User: The target is a DUF669 domain-containing protein, with this sequence: MRVISQDGTMDVPYDYFSLSIASGKYEDVEVAFIYCHNLSSPNGTKLAKYSSREKALKVMELLRETYIGMPIVMQNVDVSEDVAKEFERLNKCGFVVRAENQPSKVDFINNAIFQFPADDEVEV
The binder is an antibody Fv, heavy chain then light chain, and it starts as: VH: QVQLVQSGAEVKKPGSSVKVSCKASGGNEVQVTTSWVRQAPGQGLEWMGRIITFAGRTNYAQKFQGRVTITADESTSTAYMELSSLRSEDTAVYYCASLFGFGKKNSDYLEIWGQGTMVTVSS VL: DIQMTQSPSSLSASVGDRVTITCRASQGISSYLAWYQQKPGKAPKLLIYDASSLQTGVPSRFSGSGSGTDFTFTISSLQPEDIATYYCQQYYSKPYTFGGGTKVEIK

This is the structural model for those sequences.
Amino acid sequence: MRVISQDGTMDVPYDYFSLSIASGKYEDVEVAFIYCHNLSSPNGTKLAKYSSREKALKVMELLRETYIGMPIVMQNVDVSEDVAKEFERLNKCGFVVRAENQPSKVDFINNAIFQFPADDEVEV
Amino acid sequence: QVQLVQSGAEVKKPGSSVKVSCKASGGNEVQVTTSWVRQAPGQGLEWMGRIITFAGRTNYAQKFQGRVTITADESTSTAYMELSSLRSEDTAVYYCASLFGFGKKNSDYLEIWGQGTMVTVSS
Amino acid sequence: DIQMTQSPSSLSASVGDRVTITCRASQGISSYLAWYQQKPGKAPKLLIYDASSLQTGVPSRFSGSGSGTDFTFTISSLQPEDIATYYCQQYYSKPYTFGGGTKVEIK
């Protein structure tokens, strides 16, 4: 999964980075930042800014909900009606595709992208 | 370790303006405030004003009110101080200084300093 | 504005001496006081914040005390590298004013 910073200037591979929240208040103004870190960049890079820690926590929850595993594409593989219905019901688990004169195959797609939303797009 | 790096020395004519930059790099704490302090040759330190860096809220010493503008660009981690209507008495080294991190009871002391920028005002 | 009166304006002492600098505020500032060291041609460096808290990486020979209006900065054993001008600053009320400085020299 790729993670895109709030201003769109950073694109990081999620599996290689740790994310953290740095937040606080100063003179009645609150802020929360989301940083990414790895062993080569331990000081961290800003991915997003929010007006509260609660908003940053909500966004981290949304990020985790986006990472649900790999979609599976089944081309020319026969599945039972019950299995096909489960794929449709789950919406993100996979697809069954019919392509005439093509071999049967199972593919895995890991192309999820998470864009950090703007502060005013986050409801808590 | 966090560092503040300022723009280079400037020579200005009376009546003009100067804009000094202050870029923060390194460190892992939020930059909370950025302040500007000047020092005329052979003189003490004079506080000019500050910005709550993440919020854009400013406070200026009355002496500089109307002549000084402090801003911050979070995308570049750079603060700016602009001083207008320059006079020879404005010849000084201009320092930026910042407080990093929260939980220091609204104490606005000058934790990390830039190297200083010499501004010379002469005709 | 809060006036900060710093004494003495200069002093000369031997290596190993105890050095004391005072700072007096024109009104109560609680513990909102810092001490800075400035060596010739260099930017100031924070030593003490909130009157008595030692900044990370600052040698323990430096200390501060006081609250309200009267504050003291002490170097318990003066070292050659401590030659500098020392400034106090209040941050209780804007503008955040500095003391006039104390130049410390070695005999």
Where does it sit, and what holds it there?

Expert: Residues are numbered sequentially along each chain shown. The site is mostly strands, running from Ser20 to Lys49, with loop residues Glu27, Pro42 and Asn43. The heavy chain does nearly all the work. Phe54 in CDR-H2 lies across the target's Tyr26, Val29, Val31 and Phe33, while Phe102 in CDR-H3 covers Ser23, Gly24, Lys25 and Val31. Polar contacts surround them: heavy-chain Arg50 forms a salt bridge with the target's Glu27, and heavy-chain Glu74 forms one with Lys49. All structures and binding effects here are computer predictions; nothing has been measured.

User: Take the heavy-chain variant Phe54Tyr, Arg57Lys and Phe102Tyr. What happens?

Expert: Both phenylalanines cover the patches just described, and Arg57, in CDR-H2, hydrogen-bonds through its side chain to the backbone of the target's Glu27. The variant scores far below the baseline, which stays as it is. The model finds no dependable placement, so there are no new contacts to read, and the three changes can't be told apart.

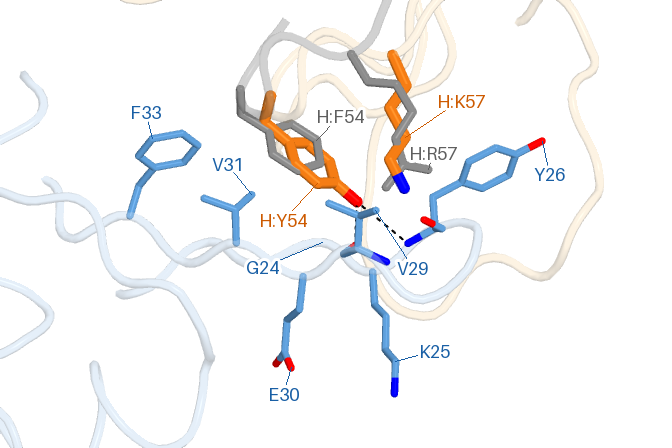
Heavy-chain Phe54Tyr and Arg57Lys, old side chains gray and new ones orange, near the target's Tyr26, Val29, Val31 and Phe33 in blue. The close-ups each come from a single predicted structure, whose polar contacts are dashed; a bond that most other predictions lack is treated as absent in the text.

User: Next, heavy-chain Ile52Asp alone?

Expert: Ile52, in CDR-H2, rests against the target's Tyr26 and Glu27. This change is predicted to weaken binding severely, and the baseline is kept. Again the predicted complex has no reliable arrangement. A likely reason is charge: aspartate gives up a greasy contact with Tyr26 and brings a negative group towards Glu27, which is also negative.

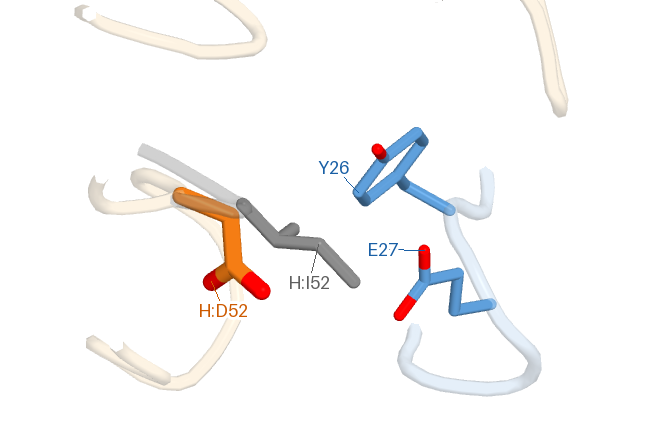
Heavy-chain Ile52Asp beside the target's Tyr26 and Glu27.

User: What about heavy-chain Asn28Asp and Asp108Glu together with light-chain Lys94Arg?

Expert: Asn28, in CDR-H1, sits against the target's Asn43. Asp108, in CDR-H3, is only near Tyr26, and light-chain Lys94, in CDR-L3, is only near Glu27. The variant is predicted to be harmless, no better and no worse, so it isn't carried forward. Asp28 keeps Asn43, Glu108 gains a hydrogen bond to the target's Tyr26, and light-chain Arg94 forms a salt bridge with Glu27. Against that, heavy-chain Asn106 loses its contacts with Glu27, and Glu108 brings like charge close to it. Gains and losses may simply offset.

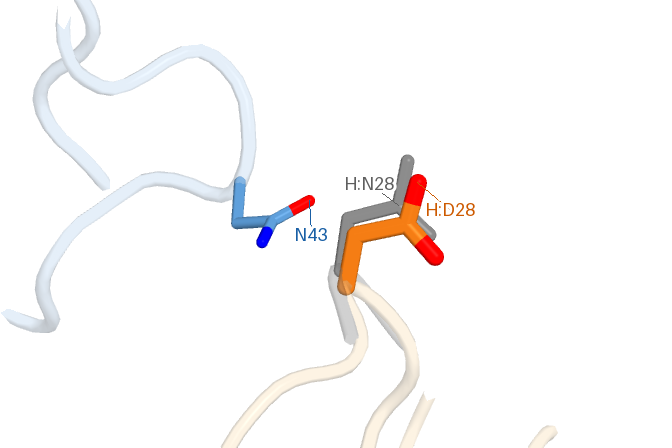
Heavy-chain Asn28Asp beside the target's Asn43.

User: And heavy-chain Ile52Tyr, Asn106Tyr and Asp108Gly?

Expert: Ile52 touches the target's Tyr26 and Glu27; Asn106, in CDR-H3, hydrogen-bonds through its side chain to the backbone of Glu27; Asp108 is merely close to Tyr26. Together these changes are expected to reduce affinity drastically, and the baseline stands. No trustworthy pose emerges. Tyrosine's bulk at 52 is one possible cause, but the other two changes are equally open to suspicion.

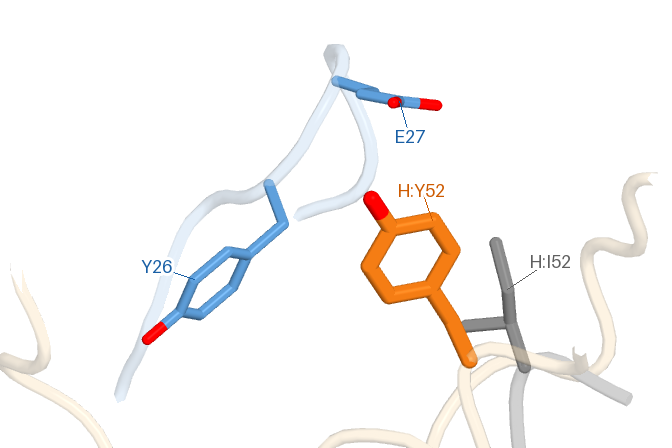
Heavy-chain Ile52Tyr beside the target's Tyr26 and Glu27.

User: Does heavy-chain Thr33Phe matter?

Expert: Thr33, in CDR-H1, lies against the target's Tyr26. The change scores level with the baseline and isn't adopted. Phe33 keeps that contact, and two hydrogen bonds to Tyr26 appear nearby, one from the backbone of heavy-chain Ser107 and one from the side chain of Asp108. The contacts don't explain why these additions bring no benefit.

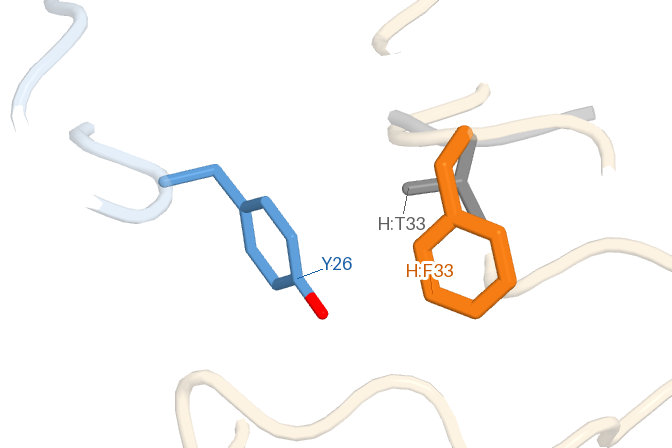
Heavy-chain Thr33Phe beside the target's Tyr26.

User: Now heavy-chain Ile52Leu, Phe54Trp and Arg57Ser, all in CDR-H2?

Expert: These are the residues that hold the target's Tyr26 and Glu27, the Val29 to Phe33 strand, and the backbone of Glu27, in that order. The variant is predicted to be very harmful, and the baseline doesn't move. The model can't settle on a binding arrangement. Tryptophan is larger than phenylalanine, and serine lacks arginine's reach and charge; either could contribute, but nothing here separates them.

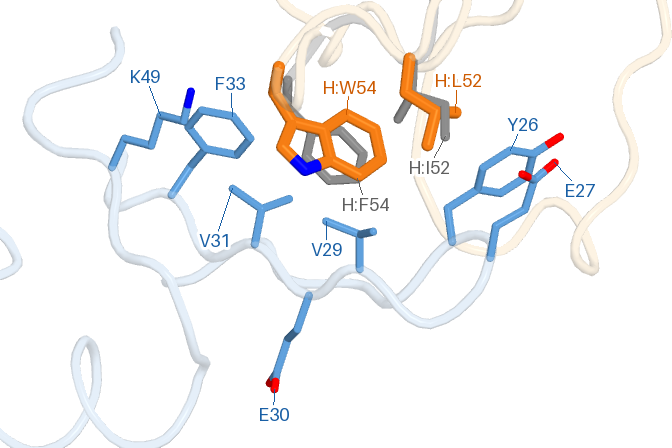
Heavy-chain Ile52Leu and Phe54Trp near the target's Tyr26, Glu27, Val29, Val31, Phe33 and Lys49.

User: How about heavy-chain Val30Gln, Arg57Lys and Phe102Met?

Expert: Val30, in CDR-H1, touches the target's Phe33; Arg57 and Phe102 hold the backbone of Glu27 and the Ser23 to Lys25 stretch. Binding is predicted to be essentially unchanged, so the baseline remains. Gln30 stays on Phe33 and adds a hydrogen bond to Lys46, Lys57 forms a salt bridge with the target's Asp28, and Met102 keeps most of its contacts but leaves Ser23. Ile52 also loses Glu27, and Phe54 loses Phe33. New polar contacts probably pay for lost packing.

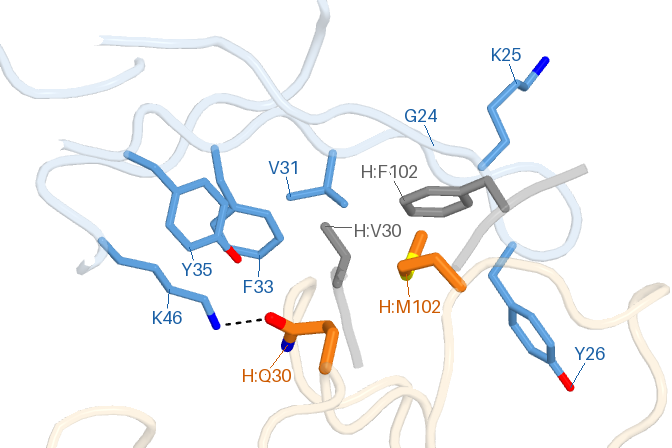
Heavy-chain Val30Gln and Phe102Met near the target's Gly24, Lys25, Val31, Phe33 and Lys46.

User: What does heavy-chain Phe54Tyr do by itself?

Expert: Phe54 covers the target's Tyr26, Val29, Val31 and Phe33, and its backbone hydrogen-bonds to Lys49. The change is predicted to strengthen binding, and Tyr54 joins the baseline. Its side chain now hydrogen-bonds to the backbone of Tyr26 and Val29 while still resting on Val29, Val31 and Phe33, and the Lys49 bond survives. The likely advantage is that tyrosine keeps an aromatic ring and adds a polar hydroxyl.

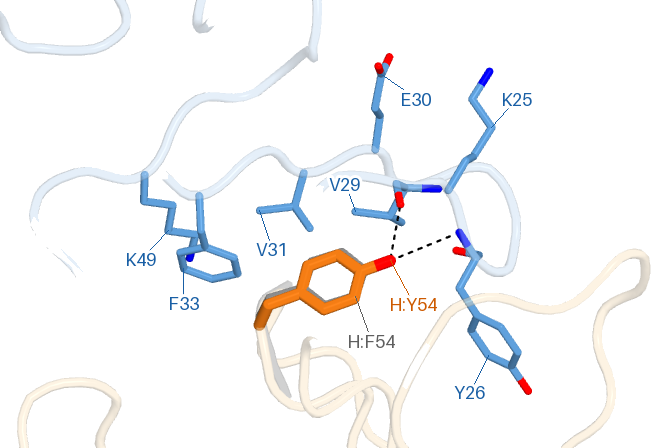
Heavy-chain Phe54Tyr near the target's Tyr26, Val29, Val31, Phe33 and Lys49.

User: On that new baseline, what about heavy-chain Asn28Ile?

Expert: Asn28 rests against the target's Asn43. Swapping it is predicted to be neutral, and the baseline keeps Asn28. Ile28 turns from Asn43 to Tyr35, trading a polar neighbour for an aromatic one. That suits a greasy side chain, but apparently amounts to an even exchange.

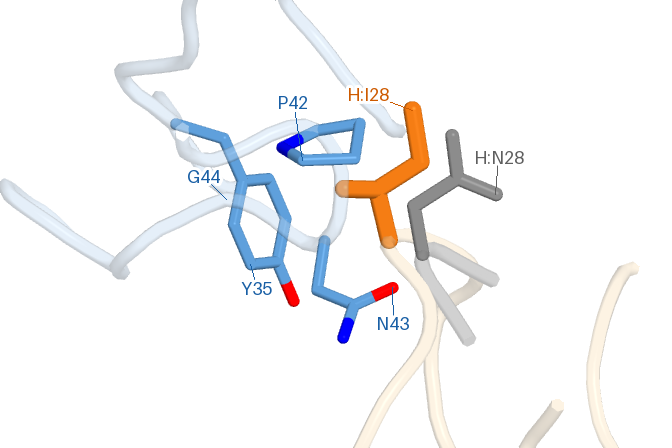
Heavy-chain Asn28Ile near the target's Tyr35 and Asn43.

User: And heavy-chain Thr33Phe, Ile52Leu and Tyr54Phe together?

Expert: Thr33 and Ile52 both touch the target's Tyr26, Ile52 also reaches Glu27, and Tyr54 makes the contacts just described. The variant scores below the baseline and is dropped. Phe33 and Leu52 keep their predecessors' contacts. Phe54 regains Tyr26 but loses both side-chain hydrogen bonds and its hold on Phe33. Losing those bonds is a plausible cause, though the three changes arrive together.

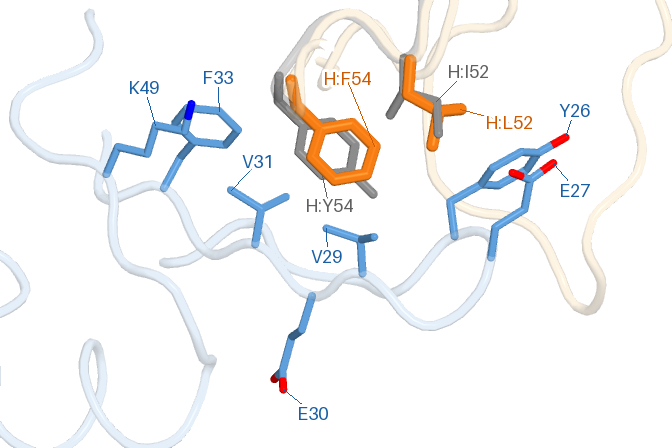
Heavy-chain Ile52Leu and Tyr54Phe near the target's Tyr26, Glu27, Val29, Val31, Phe33 and Lys49.

User: Consider heavy-chain Gly26Tyr and Asn28Ile with light-chain Tyr92Asn.

Expert: Gly26, in CDR-H1, is only near the target's Asn43, which Asn28 touches directly; light-chain Tyr92, in CDR-L3, has no steady contact. No real shift in affinity is expected, so none of these changes is kept. Heavy-chain Tyr26 now rests on Asn43, Ile28 reaches Tyr35 and His37, and the backbone of heavy-chain Glu29 bonds to Tyr35. Meanwhile Asn106 no longer packs against Glu27, and Ser107 loses its backbone bond to the target's Tyr26, which may cancel the gains.

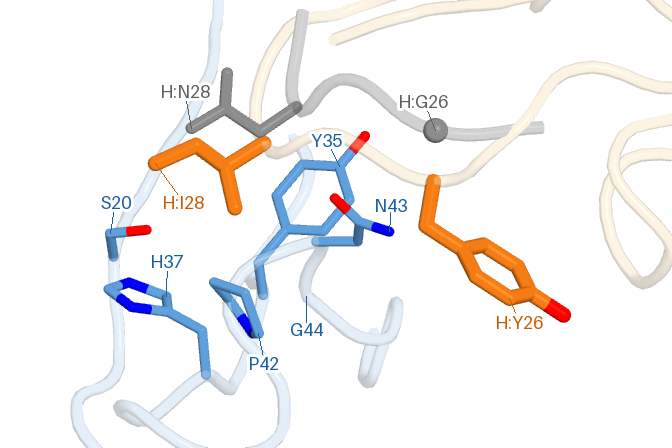
Heavy-chain Gly26Tyr and Asn28Ile near the target's Tyr35, His37 and Asn43.

User: Now heavy-chain Asn28Ile with Gly101Asn and Lys104Ser?

Expert: Asn28 touches the target's Asn43, while Gly101 and Lys104, both in CDR-H3, make no steady contact. This variant is expected to enhance affinity, and all three changes enter the baseline. Ile28 lies on Tyr35 and His37, Arg57 adds a salt bridge with Glu27, and the backbone of Asn106 bonds to the target's Tyr26; light-chain Lys94 gives up a salt bridge with Glu27. Asn101 and Ser104 still touch nothing steadily, so the contacts don't show how the benefit is shared.

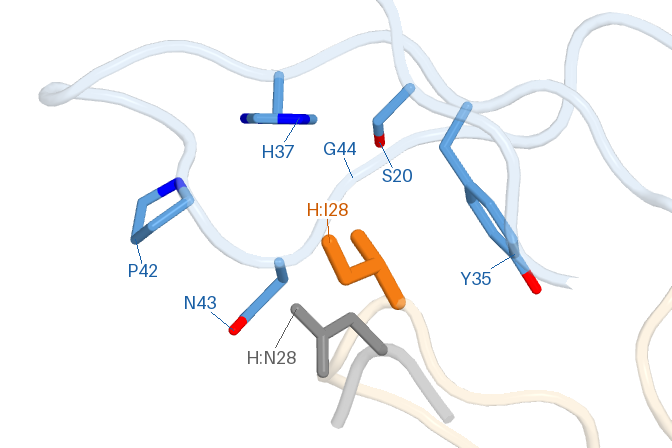
Heavy-chain Asn28Ile near the target's Tyr35, His37 and Asn43.

User: From there, heavy-chain Gly26Tyr alone?

Expert: Gly26 has no side chain to offer and is only close to the target's Asn43. The change scores above the baseline and is carried forward. Heavy-chain Tyr26 hydrogen-bonds to Lys46, the backbone of Glu29 bonds to Tyr35, Val30 reaches Val31, and light-chain Lys94 regains its salt bridge with Glu27. A polar aromatic side chain where there was none is the probable source.

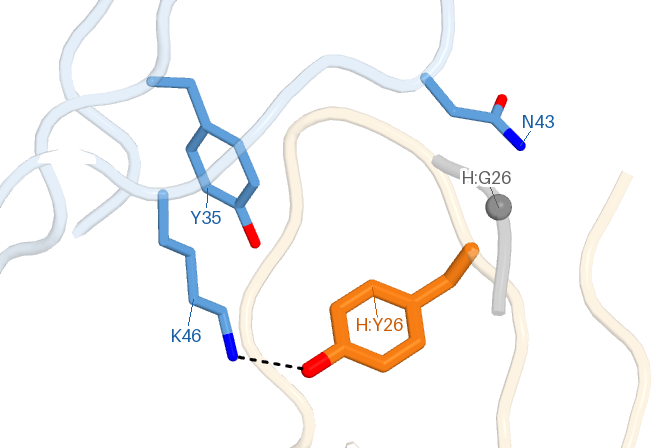
Heavy-chain Gly26Tyr near the target's Tyr35, Asn43 and Lys46.

User: What of heavy-chain Leu99Pro?

Expert: Leu99, in CDR-H3, comes near the target's Tyr26 without a firm contact. The change is predicted to weaken binding greatly, and the baseline is retained. No convincing pose remains. So slight a contact doesn't account for the drop; proline's rigidity may disturb the loop.

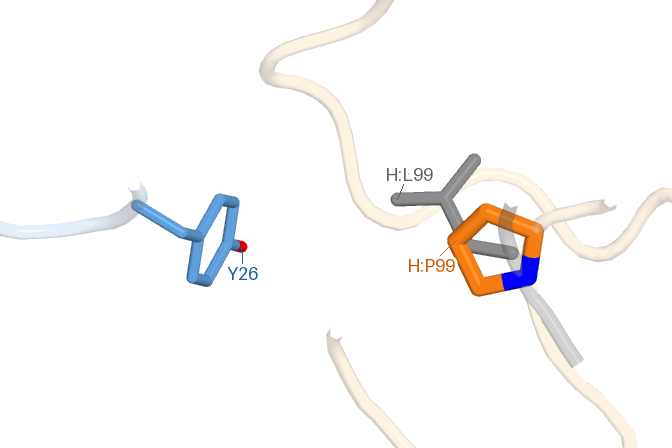
Heavy-chain Leu99Pro beside the target's Tyr26.

User: And heavy-chain Tyr26Gly, Tyr54Phe and Glu111Ala?

Expert: Heavy-chain Tyr26 bonds to the target's Lys46, Tyr54 bonds to the backbone of Tyr26 and Val29, and Glu111, in CDR-H3, has no steady contact. The variant is expected to reduce affinity heavily, so the baseline holds. Here the pose survives: Phe54 keeps its packing and its backbone bond to Lys49, but the side-chain hydrogen bonds at both tyrosine positions vanish, as does Glu29's bond to Tyr35. Those polar losses probably matter, in unknown proportion.

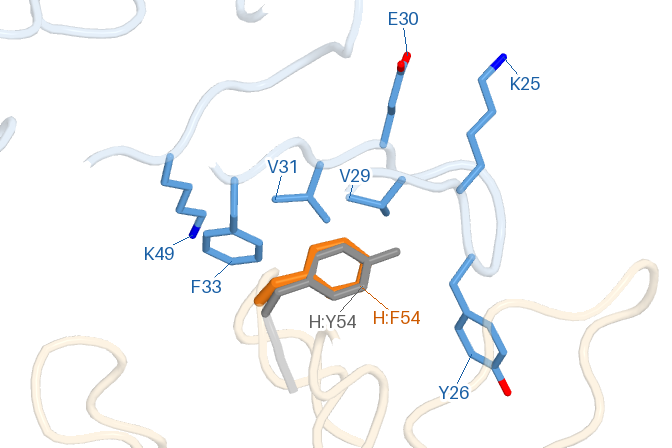
Heavy-chain Tyr54Phe near the target's Tyr26, Val29, Val31, Phe33 and Lys49.

User: Finally, heavy-chain Tyr26Gly and Tyr54Phe with Phe102Pro?

Expert: The two tyrosines act as before, and Phe102 covers the target's Ser23, Gly24, Lys25 and Tyr26. The variant scores far below the baseline and is rejected. Pro102 keeps only Tyr26, Phe54 loses its side-chain bonds and Phe33, and Asn106 loses its bond to the backbone of Glu27. The small proline ring likely covers less than phenylalanine, but the blame is shared.

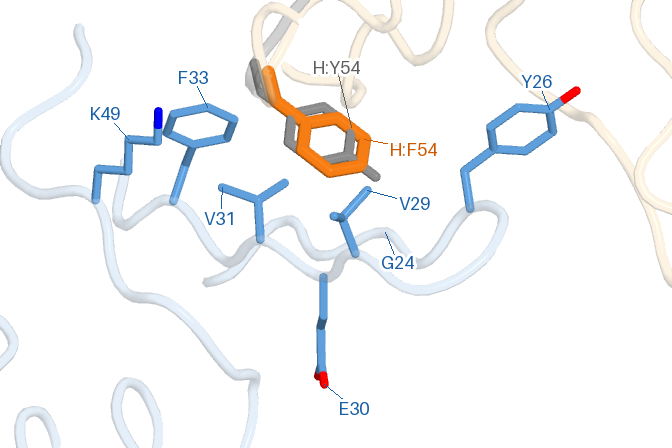
Heavy-chain Tyr54Phe near the target's Tyr26, Val29, Glu30, Val31 and Lys49.

User: So which design is best overall?

Expert: It's the baseline carrying heavy-chain Gly26Tyr, Asn28Ile, Phe54Tyr, Gly101Asn and Lys104Ser, predicted to bind far better than the start: VH: QVQLVQSGAEVKKPGSSVKVSCKASYGIEVQVTTSWVRQAPGQGLEWMGRIITYAGRTNYAQKFQGRVTITADESTSTAYMELSSLRSEDTAVYYCASLFNFGSKNSDYLEIWGQGTMVTVSS VL: DIQMTQSPSSLSASVGDRVTITCRASQGISSYLAWYQQKPGKAPKLLIYDASSLQTGVPSRFSGSGSGTDFTFTISSLQPEDIATYYCQQYYSKPYTFGGGTKVEIK

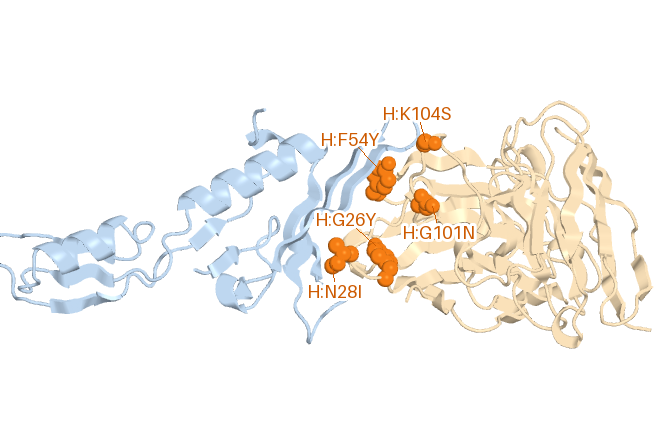
The whole complex, target pale blue and binder pale orange, with the side chains that differ from the start as orange spheres.

User: What does this target want from a binder?

Expert: The predictions favor a heavy chain built around a few positions. Position 54 wants tyrosine, an aromatic ring for Val29, Val31 and Phe33 plus a hydroxyl for nearby backbone; phenylalanine is the weaker choice, and tryptophan appears only in a failed group. Position 26 also favors tyrosine, near Lys46. Position 52 suits isoleucine against the target's Tyr26. Aspartate there is clearly disfavored, while leucine and tyrosine are never tested alone.

At 28, isoleucine is neutral alone but belongs to a helpful group, so its own share is uncertain. At 102, phenylalanine covers Ser23 to Lys25 well; methionine is tolerated in one group, whereas tyrosine and proline appear only in poor ones. Around Glu27, basic side chains fit: arginine at heavy-chain 50, never varied here, arginine or perhaps lysine at 57, and lysine or arginine at light-chain 94. What to avoid is acid at 52, proline at 99, and giving up the tyrosines at 26 and 54 together.